# A nanobody interface with ribosomal protein uL24

A surface rich in lysine poses a chemical problem: its charged groups are comfortable in water, and a binder must repay any water it displaces. The site studied here, on large ribosomal subunit protein uL24 from the Microgenomates group, mixed such charges with exposed strands, nonpolar side chains and cysteine-bearing loops.

Target sequence: MKIRKGDTVKVMRGKDRGKTGTVDKIMIREQKALVGGVNIYKKHIKPRQGQRGSIVEIVKPLSLAGLRVICPTCHKPTRVGWEVGKTGKERICKKCGAAIDKQKTKD

Starting nanobody: QVQLQESGGGLVQAGGSLRLSCAASGSSIRFKAMGWYRQAPGKQRELVAHSYTNAPPTYADSVKGRFTISRDNAKNTVYLQMNSLKPEDTAVYYCNARDLSDDDDTDSYWGQGTQVTVSS

Predicted complex (target, then binder):
Amino acid sequence: MKIRKGDTVKVMRGKDRGKTGTVDKIMIREQKALVGGVNIYKKHIKPRQGQRGSIVEIVKPLSLAGLRVICPTCHKPTRVGWEVGKTGKERICKKCGAAIDKQKTKD
Amino acid sequence: QVQLQESGGGLVQAGGSLRLSCAASGSSIRFKAMGWYRQAPGKQRELVAHSYTNAPPTYADSVKGRFTISRDNAKNTVYLQMNSLKPEDTAVYYCNARDLSDDDDTDSYWGQGTQVTVSS
């Protein structure tokens, strides 16, 4: 998968276009992701037996096709490329060429 | 066809300095990323430093402030200035270069490695 849990992503289309968030869950069969703070809908809970109704927020999944990973090195929304290594494929930022995963770039 | 040639490794006492060079030949391609990884015996390969055309360089935490990466695009050459060397820096240092294409695959090239040994 080009987008993984823990990635920072930018929403490229829809009502949340331009927003960013962290991927909390990937839904592979549906090709969707839950992104924190994004794609929030209000659900009205009906009043019952003298109790007031309430409004709750529900986060709904977004299509992966409308998301781009934000590169941790160049900080831009980017497409993801593959580099074949000894232990498998590694994700590479298509804009700057930096590895997206397992970089030792702290502080 | 693309070949990466490292040079500048060797034996040095702790506190000393070395300058590594890596020249790419066999193509006039200007790589988006060039840099250095290292591997000590019995350990996994780790990133040391990478230089990019459109981003600040990256450094491993263990070398930050001591190592400086620089690049000569006209010569397709990347340099690693290593100062204040420690025995922990002892490893084989590998040059890496990445050329980005329009498809999903990344063309990645590696040198044969140069030994750096830091004695106490």

All structures and changes in binding came from computation, and none was measured. Residues are numbered sequentially along each chain, without an antibody numbering scheme. At each step a script made replacements in the best nanobody so far, called the reference.

## The flanks of CDR2 and CDR3

Step 1 changed Thr58 to Glu in CDR2 and Asp105 to Tyr in CDR3. Predicted affinity was higher than at the start, and this became the reference. Both old residues had only grazed the target. Glu58 formed a salt bridge with target Lys102, while Tyr105 lay against target Trp82 and Val84, and nearby CDR3 hydrogen bonds rearranged. Either charge pairing or nonpolar contact could have helped.

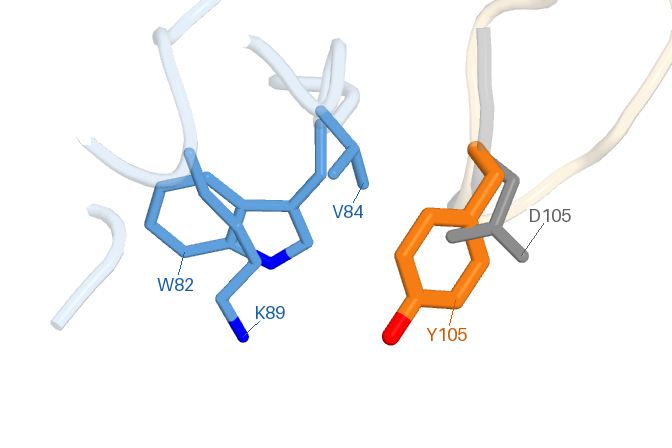
Asp105 to Tyr near target Trp82 and Val84, with the old side chain gray, the new one orange and target residues blue. These views use one predicted model apiece and draw its polar contacts as dashes; the description keeps to bonds found in a majority of the models.

Step 2 changed Asn54 to Gly in CDR2 and Tyr105 to Leu. The computed verdict was a loss. Asn54 had hydrogen-bonded to the backbone of target Lys95 and rested against target Cys96; glycine did neither. Leucine only brushed target Trp82 and Val84. This step alone could not apportion the blame.

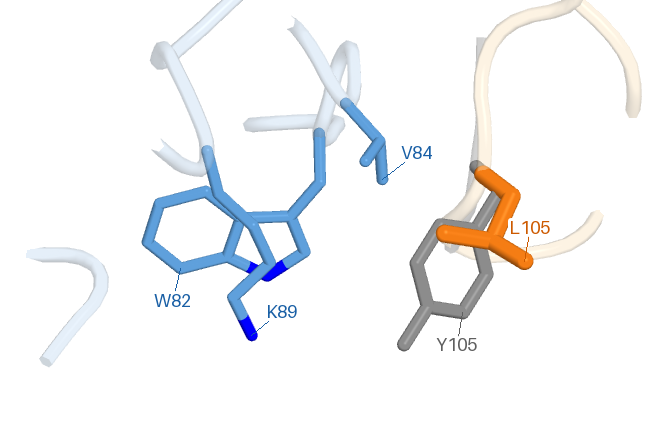
Tyr105 to Leu near target Trp82 and Val84.

Step 3 changed Tyr105 to Lys, a probable wash in the model, so tyrosine stayed. Lysine made only glancing contact with target Trp82 and Lys94, suggesting that the ring's packing was worth little.

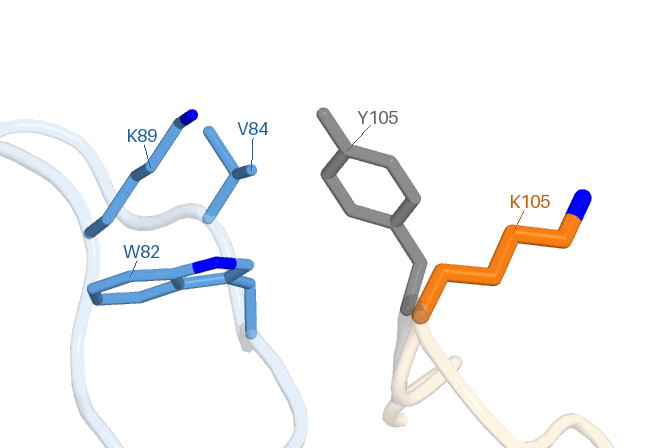
Tyr105 to Lys beside target Trp82 and Val84.

## Facing the target's cysteine loops and strands

Step 4 changed Tyr52 to Met in CDR2. As a result, predicted affinity fell sharply. The ring had covered target Thr73, Gly97 and Ala98, and the variant could not be placed reliably. A flat, rigid ring probably suited these small residues better than a flexible chain did.

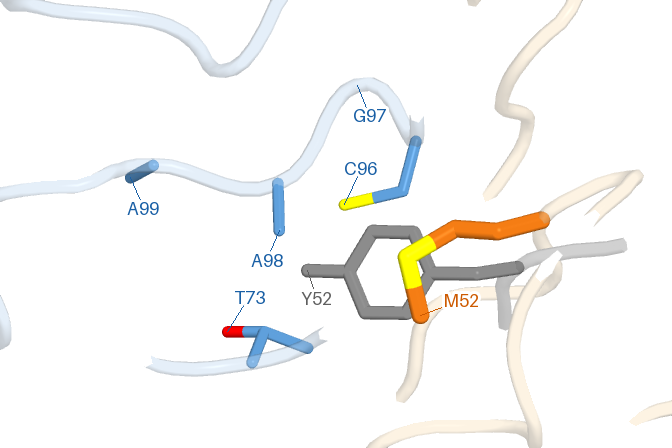
Tyr52 to Met near target Thr73, Gly97 and Ala98.

Step 5 changed Asn54 to Trp and, in CDR3, Asp104 to His. In summary, the prediction was a large setback. Besides Asn54's contacts, the pair put at risk Asp104's salt bridge with target Lys2 and its backbone hydrogen bond with target Trp82. No dependable complex emerged to show which replacement mattered.

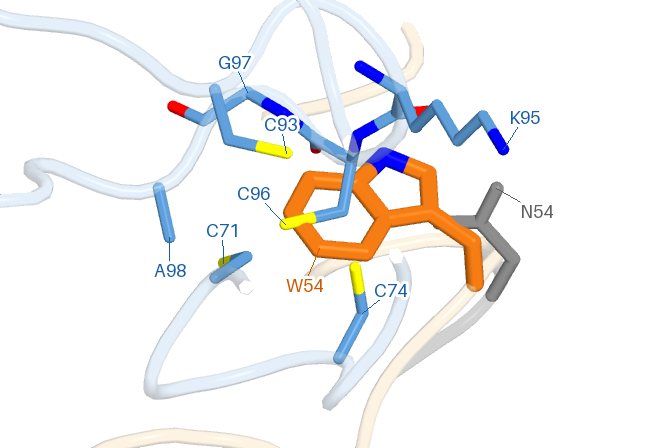
Asn54 to Trp, overlaid on the reference pose, near target Cys74, Lys95 and Cys96.

Step 6 changed Arg98 to Gln and Asp104 to Ile, both in CDR3. Modelled affinity was far below that of the reference, and the binding geometry was uncertain. Arg98 had made a salt bridge with target Glu83, lain along target Ile92 and hydrogen-bonded to the backbone of target Gly97. Glutamine lacked its charge and reach, but Asp104's charge had gone too.

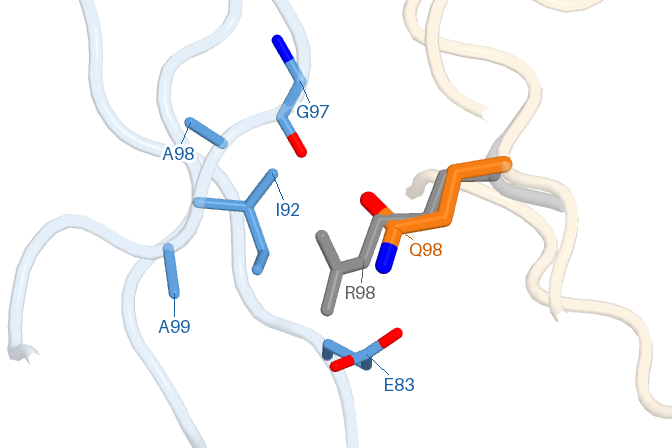
Arg98 to Gln, overlaid on the reference pose, near target Glu83, Ile92 and Gly97.

Step 7 changed Tyr105 to Leu alone. The computed verdict was neutral, and the reference stood. Leucine again only skimmed target Trp82 and Val84. Since that cost nothing evident, Gly54 was the likelier cause of the loss in step 2.

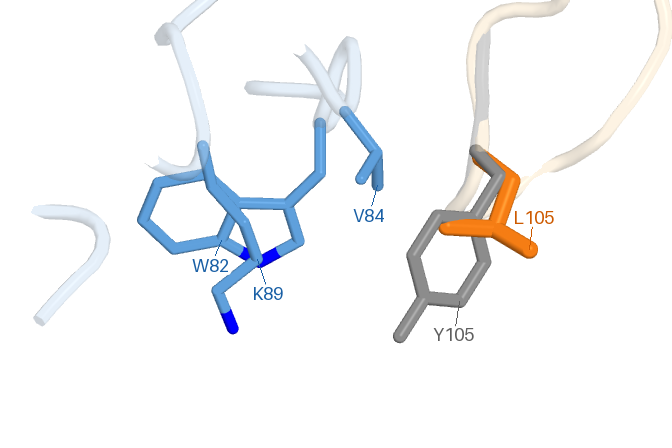
Tyr105 to Leu beside target Trp82 and Val84.

Step 8 changed Arg98 to Tyr and Ser101 to Asn in CDR3, a probable severe impairment in the model. No credible placement was found. Ser101 had merely brushed target Lys94, so suspicion fell on position 98, where tyrosine offered no charge for target Glu83.

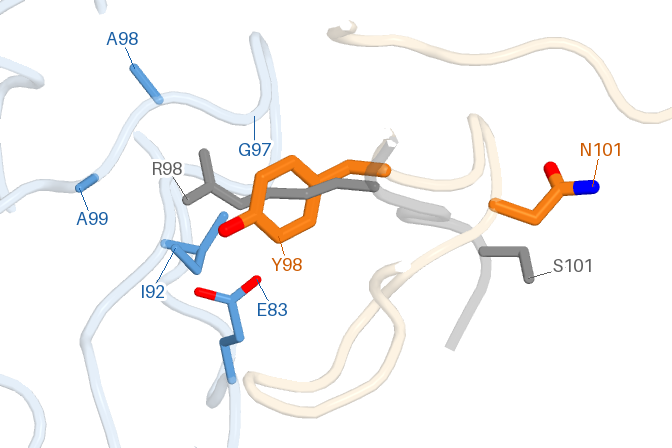
Arg98 to Tyr with Ser101 to Asn, overlaid on the reference pose, with target Glu83, Ile92 and Gly97.

Step 9 changed Arg98 to Gly and Tyr105 to Ile. With this pair, predicted affinity dropped steeply, leaving no trustworthy structure. Position 105 had already tolerated two replacements, so removal of the whole arginine side chain was the more plausible cause.

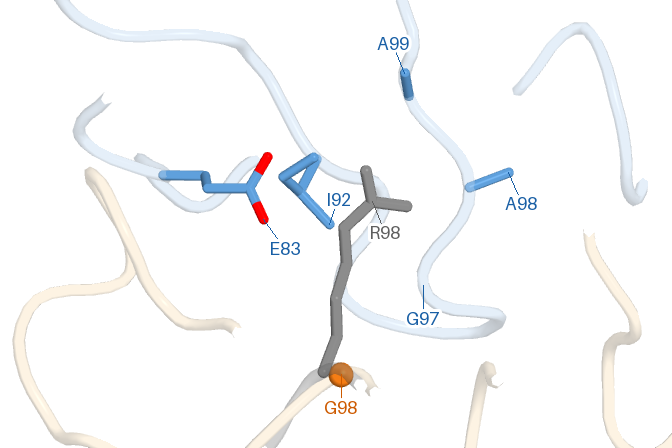
Arg98 to Gly, overlaid on the reference pose, near target Glu83, Ile92 and Gly97.

## CDR3 along the target's strand and loop

Step 10 changed Thr106 to Val in CDR3. The predicted result was an improvement, and it was carried forward. Threonine had shared a backbone hydrogen bond with target Trp82 and contacted target Glu83 and Ile92. Valine kept all this and added packing against target Gly81 and Trp82. Exchanging a hydroxyl for a methyl preserved the strand-friendly branched shape and probably suited the nonpolar surroundings.

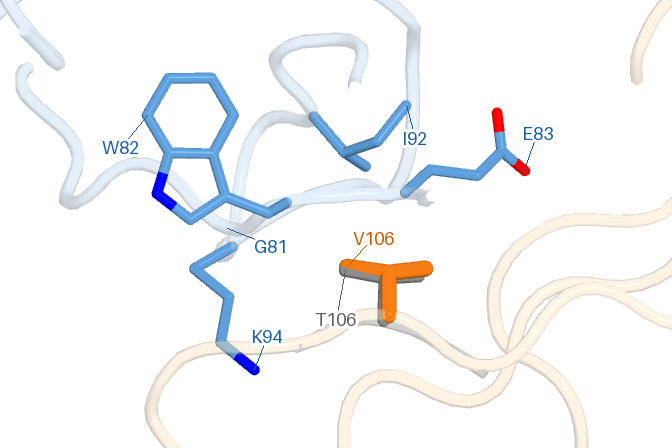
Thr106 to Val among target Gly81, Trp82, Glu83 and Ile92.

Step 11 changed Pro57 to Asn in CDR2 and Ser101 to Gly. Affinity appeared higher in the prediction, and both replacements entered the reference. Neither residue at 57 held a lasting target contact. Gly101, unlike serine, made a backbone hydrogen bond to target Lys94, and binder Asp103 gained one as Asp102 lost its own. Val106 eased away from target Trp82 and Glu83. Glycine may have let the loop settle around the lysine, though an indirect effect of Asn57 remained possible.

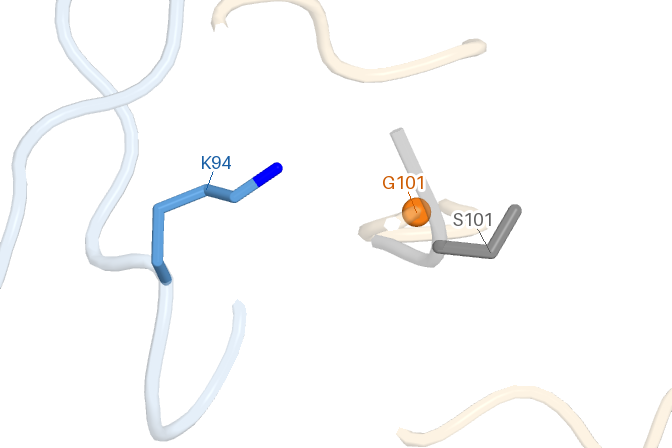
Ser101 to Gly beside target Lys94.

Step 12 changed Asp104 to Gln. The computed verdict was neutral, so aspartate stayed. The salt bridge with target Lys2 disappeared, while the backbone bond with target Trp82 survived. That charge pair therefore seemed dispensable, and its loss alone was unlikely to explain steps 5 and 6.

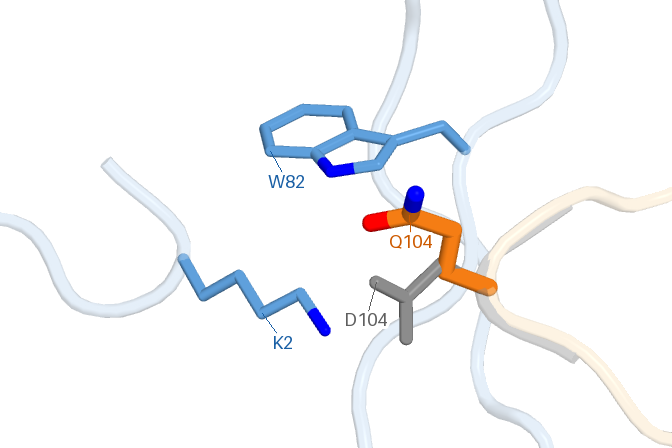
Asp104 to Gln near target Lys2 and Trp82.

## The rim of CDR2

Step 13 changed Asn54 to Met and Glu58 to Trp, a probable impairment by the calculation. Methionine traded the hydrogen bond to target Lys95 for contact with target Cys96. Tryptophan gave up the salt bridge with target Lys102 and found no stable partner, and binder Ala55 lost contact with target Thr73. Any of these could have contributed.

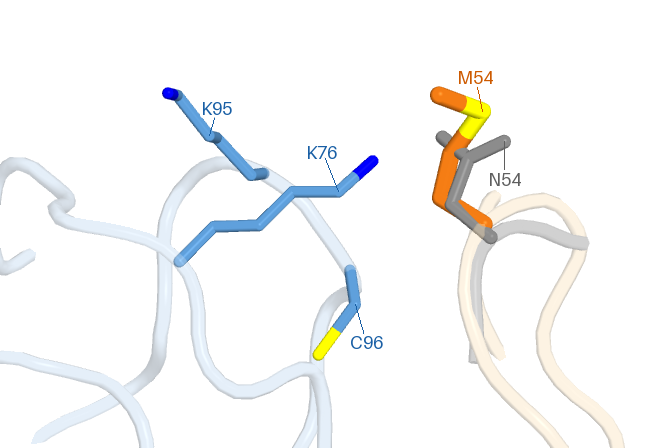
Asn54 to Met near target Lys76, Lys95 and Cys96.

Step 14 changed Asn54 to Tyr and, in CDR3, Asp102 to Gly. Predicted affinity held, and neither was kept. Tyr54 only grazed the target's cysteine loops, and position 102 touched target Lys94 lightly before and after. Unless the effects cancelled, position 54 could spare its hydrogen bond and accept a ring.

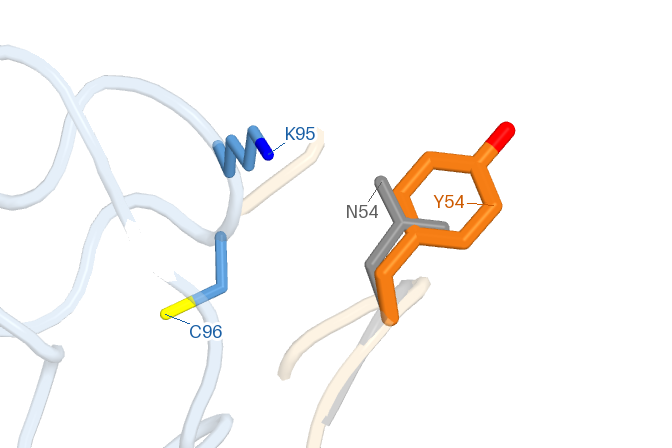
Asn54 to Tyr near target Lys95 and Cys96.

## The base of CDR3

Step 15 changed Asn96 to Arg at the start of CDR3. The modelled outcome was a setback. Arginine turned a faint contact with target Glu83 into a salt bridge, but the backbone hydrogen bonds that framework residues Arg45 and Leu47 had been making to target Gln103 vanished. A second arginine beside that glutamate may have shifted the fit.

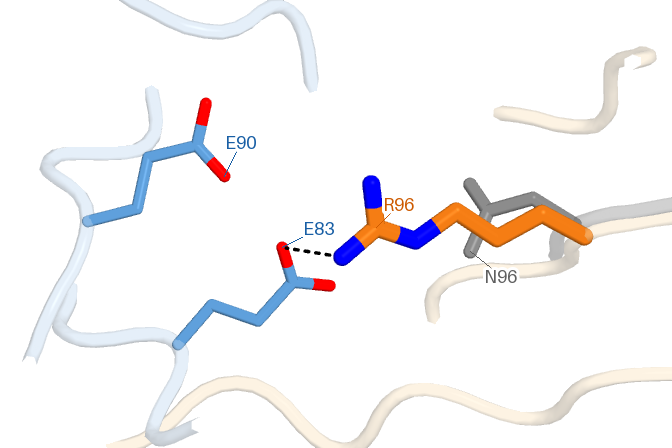
Asn96 to Arg near target Glu83 and Glu90.

Step 16 changed Ser108 to Asn at the other end of CDR3. Expected affinity was far lower than the reference's. Like serine, asparagine touched and hydrogen-bonded to target Glu83, yet the same framework bonds to target Gln103 were lost. The larger side chain may have displaced the target, but the contacts did not explain so large a drop.

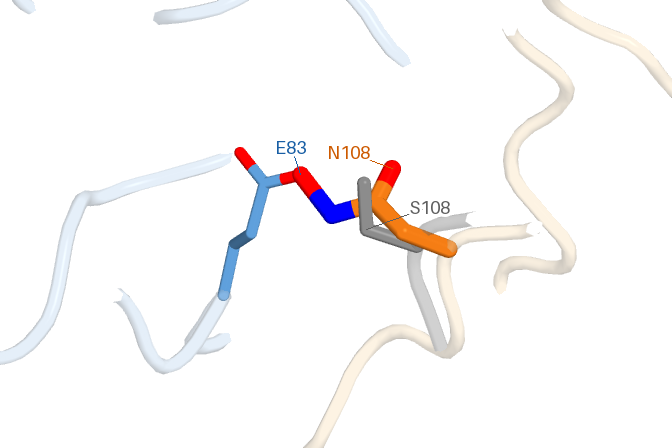
Ser108 to Asn beside target Glu83.

## Across the CDRs

Step 17 changed Asn54 to Glu and Tyr105 to His. The computed verdict was neutral, and the reference stood. Glu54 lost the bond to target Lys95 and His105 only skimmed target Trp82, while Val106 regained contact with target Trp82 and Glu83. Both replaced positions again looked tolerant.

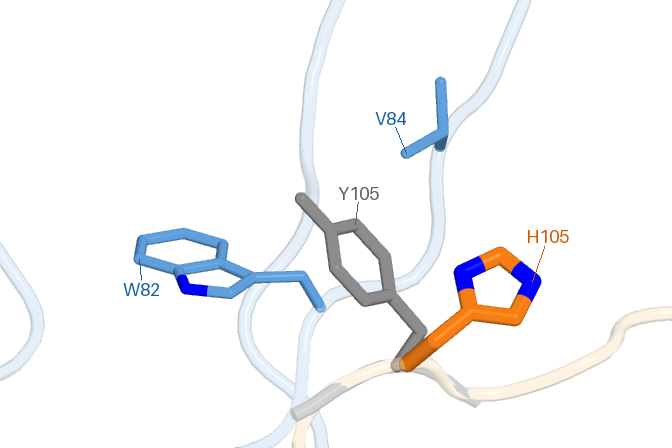
Tyr105 to His near target Trp82 and Val84.

Step 18 changed Lys32 to Tyr in CDR1 and Arg98 to Lys, a probable large impairment in the model. The complex could not be positioned with confidence. Lys32 had only brushed target Lys95 and Cys96. Lysine at 98 kept the charge but lacked arginine's broad hydrogen-bonding group, which may have been needed to join target Glu83 and Gly97. Tyr32 could also have been responsible.

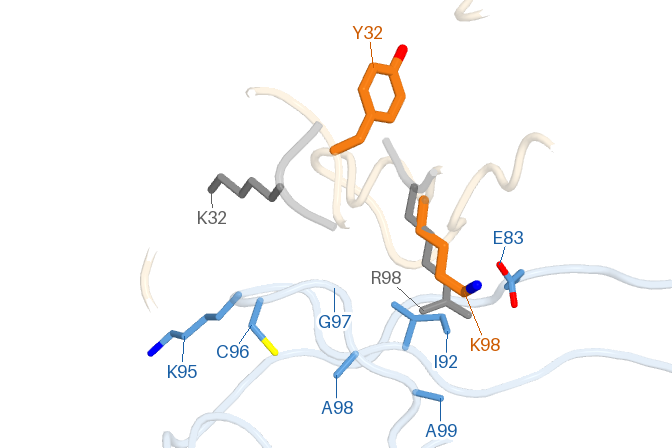
Arg98 to Lys with Lys32 to Tyr, overlaid on the reference pose, with target Glu83, Lys95, Cys96 and Gly97.

Step 19 changed Glu58 to Thr and Tyr105 to Asp, restoring both starting residues. As a result, predicted affinity decreased. The salt bridge with target Lys102 and the packing against target Trp82 and Val84 were lost. The tolerance of position 105 pointed toward Glu58 as the useful residue, although a penalty specific to Asp105 was not excluded.

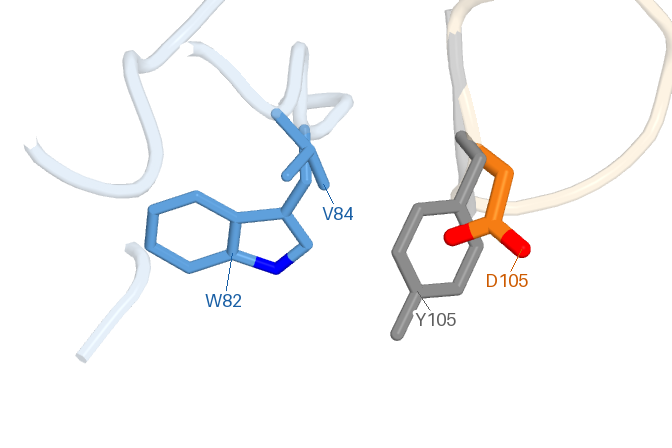
Tyr105 to Asp near target Trp82 and Val84.

## The whole interface

The best design was the reference from step 11, carrying Pro57 to Asn, Thr58 to Glu, Ser101 to Gly, Asp105 to Tyr and Thr106 to Val. It was predicted to bind far better than the start, with moderate confidence in the modelled interface.

Final nanobody: QVQLQESGGGLVQAGGSLRLSCAASGSSIRFKAMGWYRQAPGKQRELVAHSYTNAPNEYADSVKGRFTISRDNAKNTVYLQMNSLKPEDTAVYYCNARDLGDDDYVDSYWGQGTQVTVSS

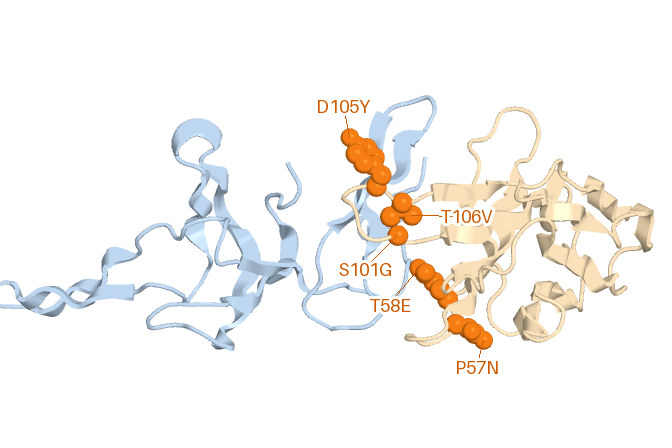
The final complex, with the target pale blue, the binder pale orange and side chains that differ from the start as orange spheres.

The predictions favored an aromatic ring at binder position 52, over target Thr73, Gly97 and Ala98, and a small serine at 108, beside target Glu83. They also favored arginine at 98, linking target Glu83, Ile92 and Gly97, although it was never replaced alone. A branched nonpolar residue suited 106, against target Gly81 and Ile92. With less certainty, they favored an acid at 58 for target Lys102 and glycine at 101, in a loop offering its backbone to target Lys94.

Positions 54, 104 and 105 accepted some variety, though glycine at 54 looked unfavorable. The predictions argued against removing Tyr52 or Arg98, and against enlarging the residues at 96 and 108, where the variants kept or gained a bond to target Glu83 but lost the framework's contact with target Gln103.